Client: The target is Sigma-70 region 2 from Actinomycetes, possibly one domain of a larger protein. Its site mixes greasy helical surface with long, positively charged arginines. How does a binder cover the first while accommodating the second?

The target sequence is: MGDLDEAASVFTGVRPRLFGIAYRMLGSASEADGLLQDVWLRWQATDRSVVDNPGAFLATTTTRLAIDELRSARARRETYVGPWLRSRSTPARTRSWVPSAGRRWNSRS

The starting design, a 94-residue minibinder, is: MEKEEIKEFIEEMLRKLKSGKLSAKELLDEFERFFERHKDRLPELLRRILKAVIENIREDLKPDDDDGKAMSKEFYKSALKYLAEYIEELEEEE

Folding the sequences together gives this model.
Amino acid sequence: MGDLDEAASVFTGVRPRLFGIAYRMLGSASEADGLLQDVWLRWQATDRSVVDNPGAFLATTTTRLAIDELRSARARRETYVGPWLRSRSTPARTRSWVPSAGRRWNSRS
Amino acid sequence: MEKEEIKEFIEEMLRKLKSGKLSAKELLDEFERFFERHKDRLPELLRRILKAVIENIREDLKPDDDDGKAMSKEFYKSALKYLAEYIEELEEEE
């Protein structure tokens, strides 16, 4: 049917595993949710017709983005002027992700 | 110093994983042993990454999904390769 509907179905099926990866790397459910928004955007932009194993692709993407986030947070701490402004809760990440374009895959709670 | 030990460990695990001589359980055992031995001496960033890798491997070993076993191996190859590249960058800073 719709190409985005198929992509969303695949993503939703593996999202619990992706969340586990992100959460264990980032230590925060909020940061993990934000990371998965980035993973979803990359999945939408991917030519999915050439992806043999969507789960592996998404897991690899999630892992790379999580490590990049950890490196970026470390860099932010090192360049921040005020040490006590260095709260890990200050990344301007959006909270619970919902797919753009008005599709419903996320049921709350 | 500590980074060199971590780098050597990661590179060894990658070689074993690429050669197909290392299962996920064996990888978990090796990582847990290494982490327990060194956790108090690991840089904070590397400690977090290694702990996350260990926990991800442990979760993938739970029999939840038969097709996930092959995918689990691809997870760890990608993560370890990226981590080894990152550690090399850290060494060049010093």

Consultant: It has to balance burying nonpolar surface against leaving charged groups with partners or water. The starting design approaches with its third and fourth helices. Every structure and change in binding discussed here is computed, and none is measured.

Client: Describe the change in predicted affinity from N56Q.

Consultant: Predicted affinity rises sharply, and this candidate becomes the current lead. In the binder's third helix, Asn56 touches the target's Ile21 and hydrogen-bonds to its Arg24. Gln56 gives up Ile21 but keeps the bond and also lies against Arg24, which its extra methylene plausibly allows. The binder resettles too, with its Glu74 gaining a hydrogen bond to the target's Thr60, so the benefit may not be wholly local.

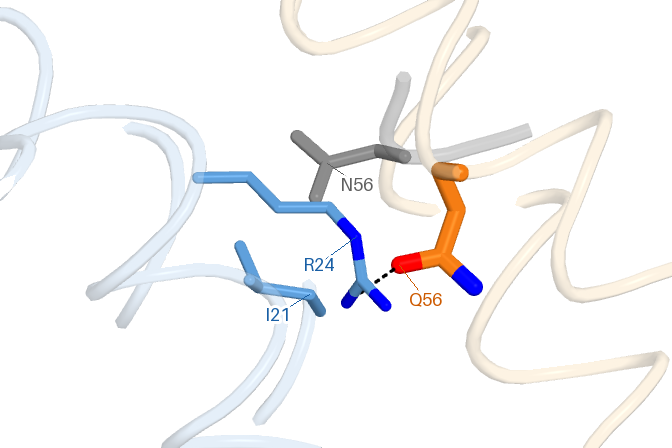
N56Q beside the target's Ile21 and Arg24, with the old binder overlaid on the new pose, the old side chain gray, the new one orange and target residues blue. Each close-up shows one of several predicted models, with close polar atoms joined by dashes; some don't hold up in repeat predictions, and the text doesn't count them.

Client: Can you tell me whether E74Q damages the interface?

Consultant: No, predicted binding holds, and the current lead stays. In the fourth helix, either side chain rests against the target's Ala56 and hydrogen-bonds to Thr60. A neutral amide apparently serves as well as the charged carboxylate.

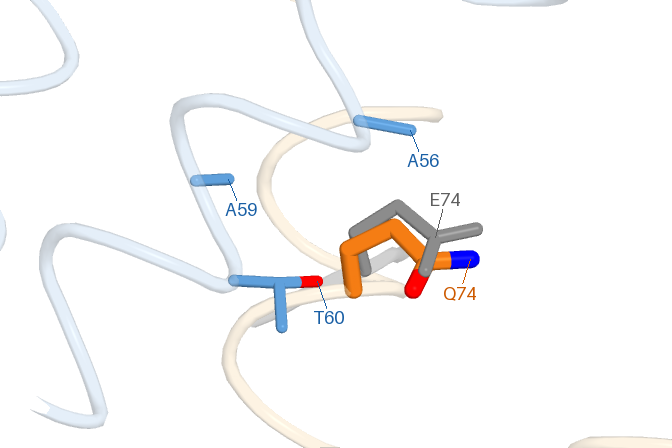
E74Q with the target's Ala56, Ala59 and Thr60.

Client: Does F75G sacrifice binding strength?

Consultant: Yes, a great deal of predicted strength goes, and the swap is rejected. Phe75, in the fourth helix, covers the target's Ile21, Met25 and Thr63. With glycine, the binder cannot be placed reliably, so its new contacts are unknown. Removing the ring probably leaves that largely nonpolar patch unfilled, and glycine may also loosen the helix.

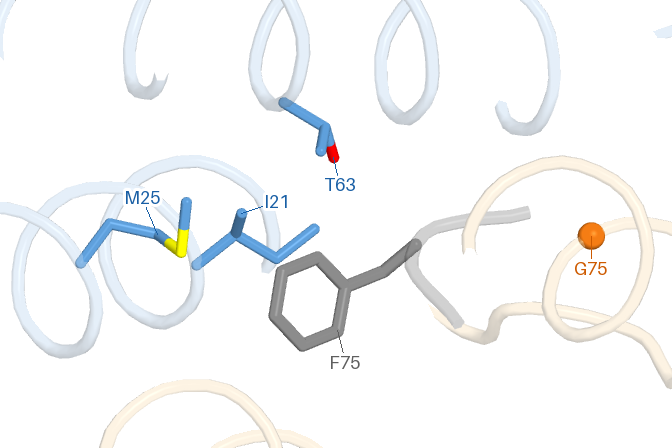
F75G overlaid on the earlier design's pose, with the target's Ile21, Met25 and Thr63.

Client: What happens to predicted affinity with L22I?

Consultant: It holds steady, so Leu22 stays. This binder loop position makes no consistent contact with the target as either residue, and the two are chemically close.

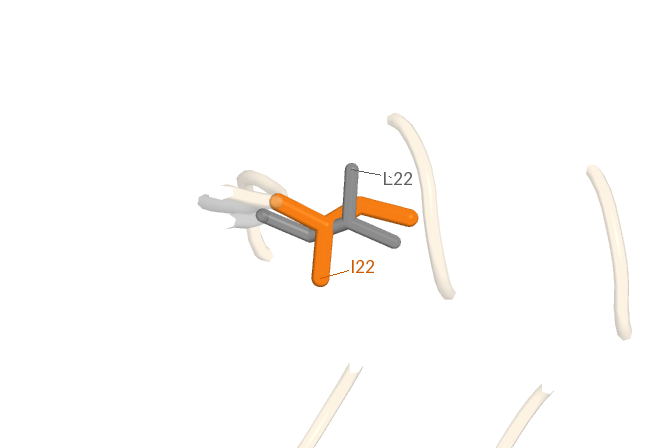
L22I, with no target residue near enough to be drawn.

Client: Would A70M harm the interface?

Consultant: No, it likely benefits binding, and this candidate becomes the current lead. Ala70, in the fourth helix, only grazes the target's loop residue Asn53. Met70 settles against both Asn53 and Ala56 as the binder adjusts its position. A long, flexible side chain seems able to cover surface that a methyl group cannot reach.

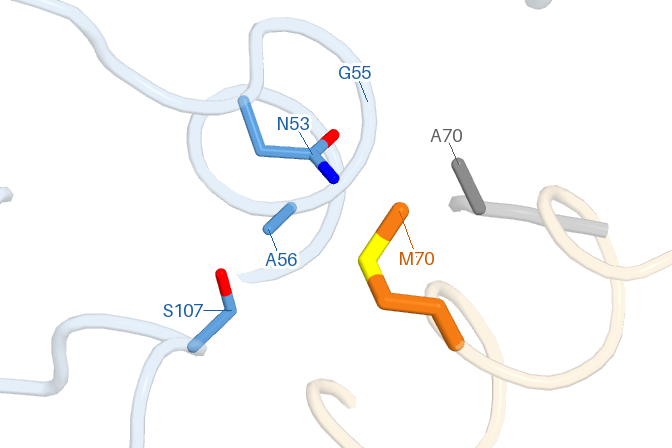
A70M with the target's Asn53, Gly55, Ala56 and Ser107.

Client: Is any strength lost with A84I?

Consultant: No, predicted strength improves, and the swap joins the current lead. Neither Ala84 nor Ile84, in the fourth helix, reliably touches the target, so direct contacts do not explain the gain. The binder sits differently, which could reflect altered packing among its own helices.

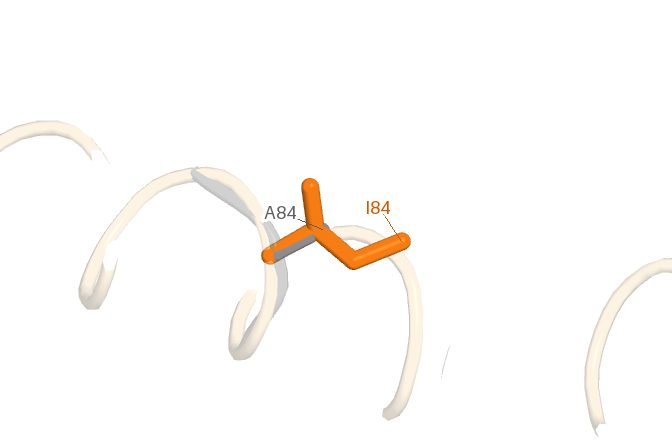
A84I with the old binder overlaid on the new pose and no target residue close enough to show.

Client: Describe how A79L changes predicted affinity.

Consultant: It falls steeply, so Ala79 stays. That fourth-helix alanine lightly brushes the target's Thr63 and Ile67. Leucine presses against Thr63, and the binder moves. Some nonpolar contacts appear elsewhere, but the binder's Asp64 and Asp65 lose their salt bridges to the target's Arg17, and Gln56 no longer lies along Arg24. The likely reading is that leucine is too bulky for this gap.

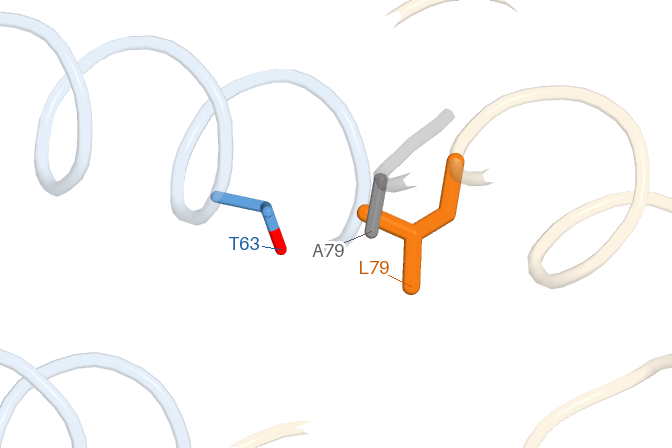
A79L beside the target's Thr63, with the old binder overlaid on the new pose.

Client: Does E74Q damage the interface in this newer lead?

Consultant: No, binding likely holds, and Glu74 is kept. Glutamine reproduces the contact with the target's Ala56 and the hydrogen bond to Thr60. Neither partner is charged, which may be why the carboxylate offers no advantage.

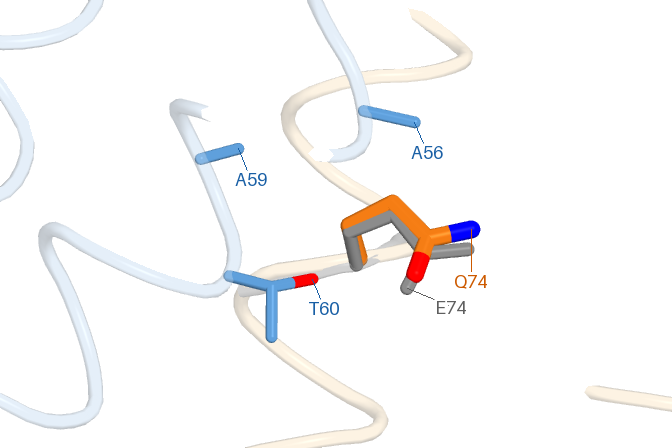
E74Q in the updated design, near the target's Ala56, Ala59 and Thr60.

Client: Does Y86F cost binding strength?

Consultant: Yes, predicted strength drops, and the current lead stands. Tyr86, in the fourth helix, just skims the target's Arg74. Phenylalanine makes fuller contact with it, while the binder's Met70 loses touch with the target's Gly55. These contacts do not clearly explain the decline, though the hydroxyl may suit such a polar edge.

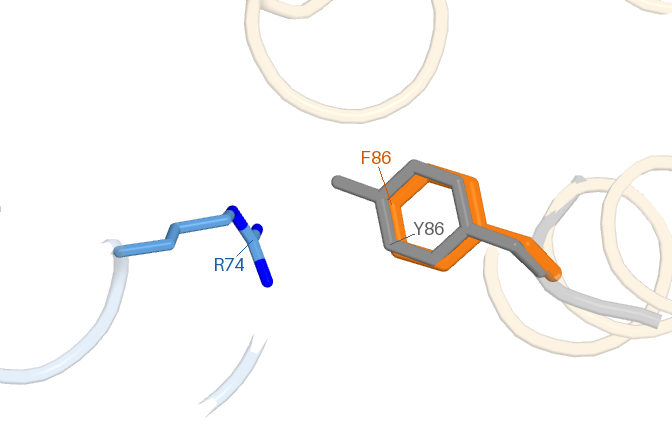
Y86F beside the target's Arg74.

Client: How does predicted affinity respond to Y82V?

Consultant: It falls a long way, and the swap is dropped. Tyr82, in the fourth helix, lies against the target's Ile67 and Arg71 and hydrogen-bonds to the latter. Valine keeps Ile67 and meets Arg64, but loses Arg71 entirely. The binder's Met70 also comes away from the target's Asn53, Gly55 and Ala56. A short, branched side chain apparently cannot replace the ring's reach, and new contacts elsewhere do not compensate.

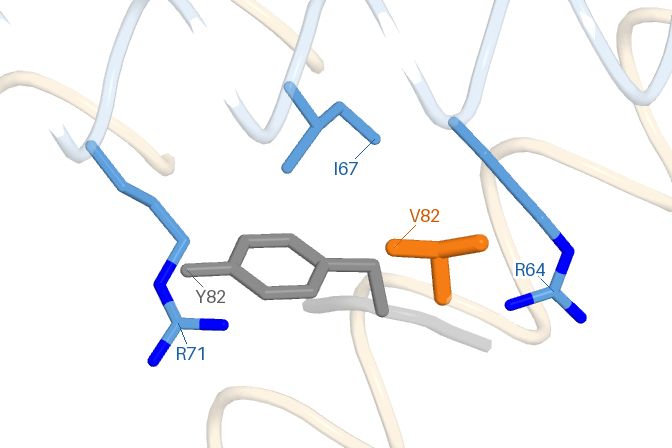
Y82V with the target's Arg64, Ile67 and Arg71.

Client: Can you say whether M1S hurts the interface?

Consultant: It does not: predicted binding improves, making this candidate the current lead. Neither residue at the binder's amino terminus has a lasting contact with the target, so the interface offers no explanation.

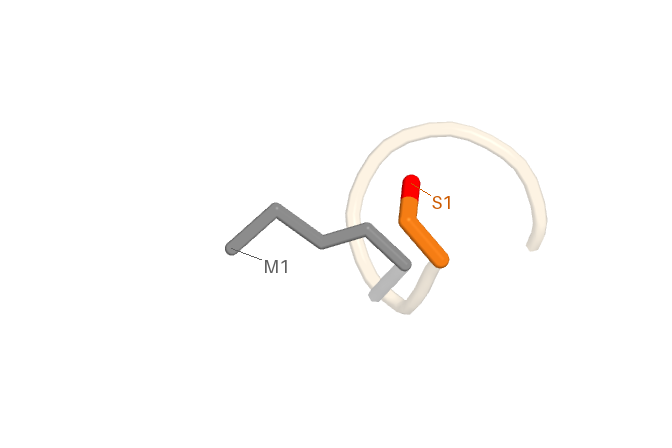
M1S with the old binder overlaid on the new pose and no target residue within drawing range.

Client: Does F75Y sacrifice strength?

Consultant: Yes, the predicted loss is large, and Phe75 stays. Tyrosine meets the same target residues, Ile21, Met25 and Thr63, but its hydroxyl probably fits poorly in these mostly greasy surroundings. Elsewhere, the binder's Glu74 loses its bond to Thr60 and its Met71 leaves the target's Leu18. Together with the glycine result, this suggests a need for bulk without a polar tip.

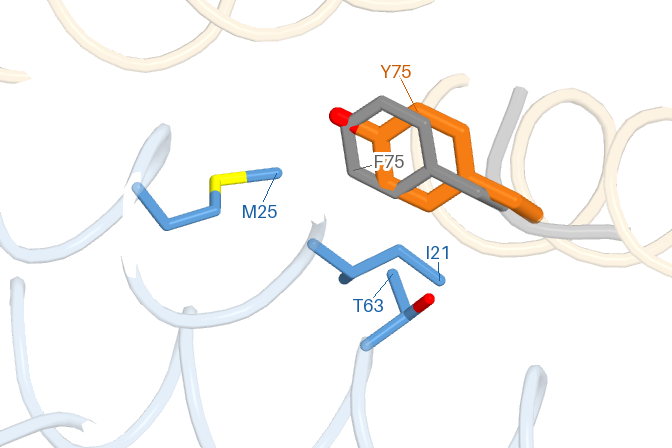
F75Y against the target's Ile21, Met25 and Thr63.

Client: Describe the effect of A52E on predicted affinity.

Consultant: It falls sharply, leaving the current lead unchanged. Ala52, in the third helix, nestles against the target's Arg24 and Met25. Glutamate adds contact with Ile21 and a salt bridge to Arg24, but the binder is displaced. Its Gln56 loses both the hydrogen bond and the packing with Arg24, and its Glu59 no longer rests against that arginine. The new charge pair seems a poor trade for crowding out existing partners and bringing a carboxylate against nonpolar surface.

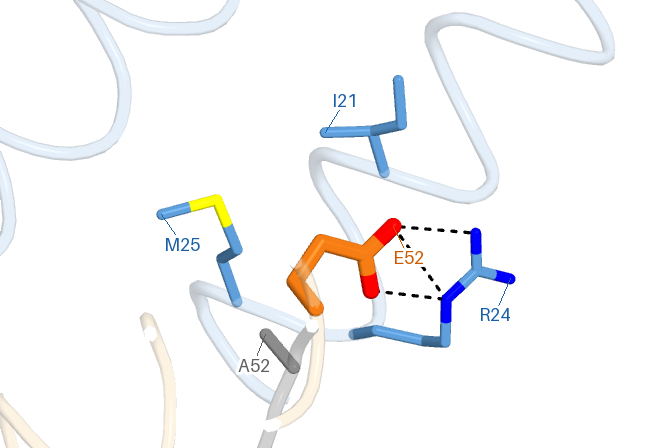
A52E with the target's Ile21, Arg24 and Met25.

Client: Would Y82V damage the interface now that Ser1 is in place?

Consultant: Yes, binding likely suffers badly again, so Tyr82 remains. Valine touches the target's Thr63, Arg64 and Ile67 but gives up Arg71, and the binder repositions, breaking the bond from its Glu74 to Thr60. Tyr82 shows no hydrogen bond to Arg71 in this lead, so the ring's packing may matter more than its hydroxyl.

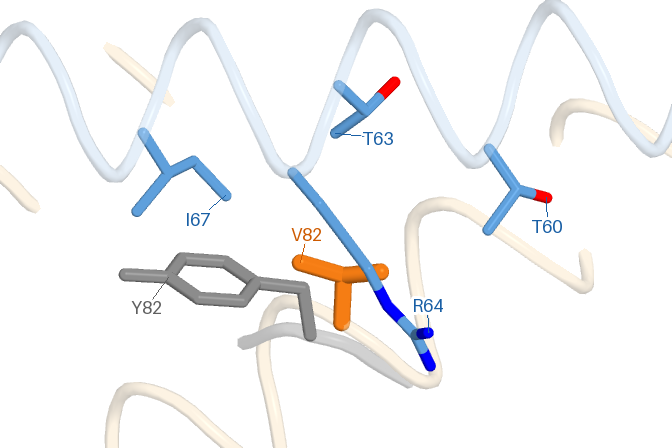
Y82V with the target's Thr60, Thr63, Arg64 and Ile67, the old binder overlaid on the new pose.

Client: Does E55D give up any strength?

Consultant: No, predicted strength is preserved, but without a gain Glu55 stays. Either acid at this third-helix position only brushes the target's Arg24, so shortening it probably forfeits little.

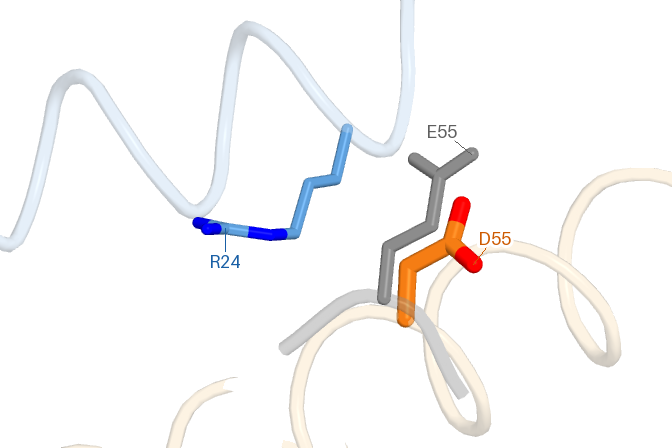
E55D near the target's Arg24.

Client: What change in predicted affinity comes with E32N?

Consultant: Essentially none, and the current lead is retained. Position 32 is in the binder's second helix, where neither glutamate nor asparagine keeps contact with the target.

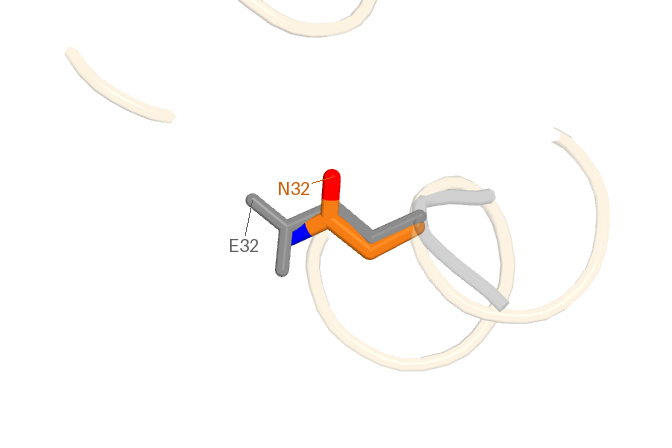
E32N, with no target residue close enough to appear.

Client: Is E74Q harmful to the interface of the lead as it now stands?

Consultant: No, predicted binding is again about level, and the swap is not adopted. The contact with the target's Ala56 and the bond to Thr60 both persist, supporting the idea that hydrogen bonding matters more here than charge.

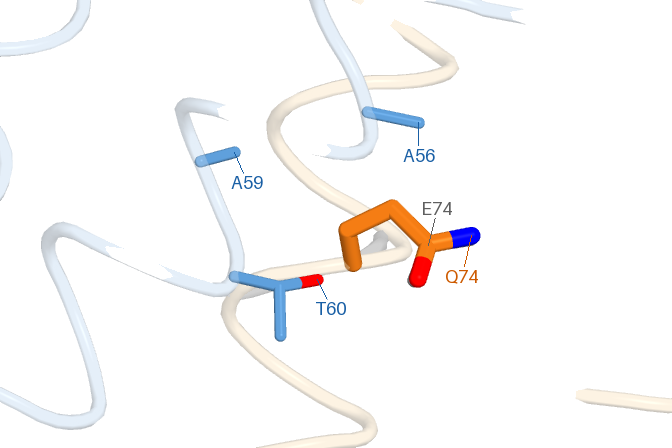
E74Q in the current lead, alongside the target's Ala56, Ala59 and Thr60.

Client: Which design comes out best overall?

Consultant: The one carrying M1S+N56Q+A70M+A84I. It is predicted to bind far better than the starting design, with a confidently modelled interface.

Its sequence is: SEKEEIKEFIEEMLRKLKSGKLSAKELLDEFERFFERHKDRLPELLRRILKAVIEQIREDLKPDDDDGKMMSKEFYKSALKYLIEYIEELEEEE

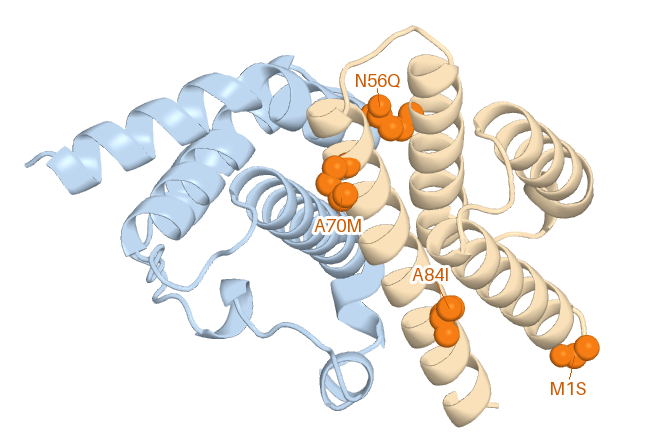
The final complex, with the target pale blue, the binder pale orange and the side chains that differ from the start as orange spheres.

Client: So what does this target want from a binder?

Consultant: The predictions favor a nonpolar center. The binder's Phe75 covers the target's Ile21, Met25 and Thr63, while its Met71 spreads over Val14, Arg17, Leu18, Gly55 and Ala59. Further along, the long aromatic Tyr82 spans the target's Ile67 and Arg71.

Around that center, they favor polar partners: the binder's Gln56 and Glu59 for Arg24, its Asp64 and Asp65 for Arg17, and either glutamate or glutamine at 74 for Thr60. Of those, only positions 56 and 74 are probed by swaps. Methionine is preferred to alanine at 70, although its contacts are not among those that stand out in the final complex. Ser1 and Ile84 help for reasons the interface does not reveal.

The predictions argue against removing the ring at 75 or 82, adding a hydroxyl at 75, or taking one away at 86. They also favor keeping 52 and 79 small, since the larger residues tried there make a new local contact but disrupt the binder's modelled hold on the target's arginines.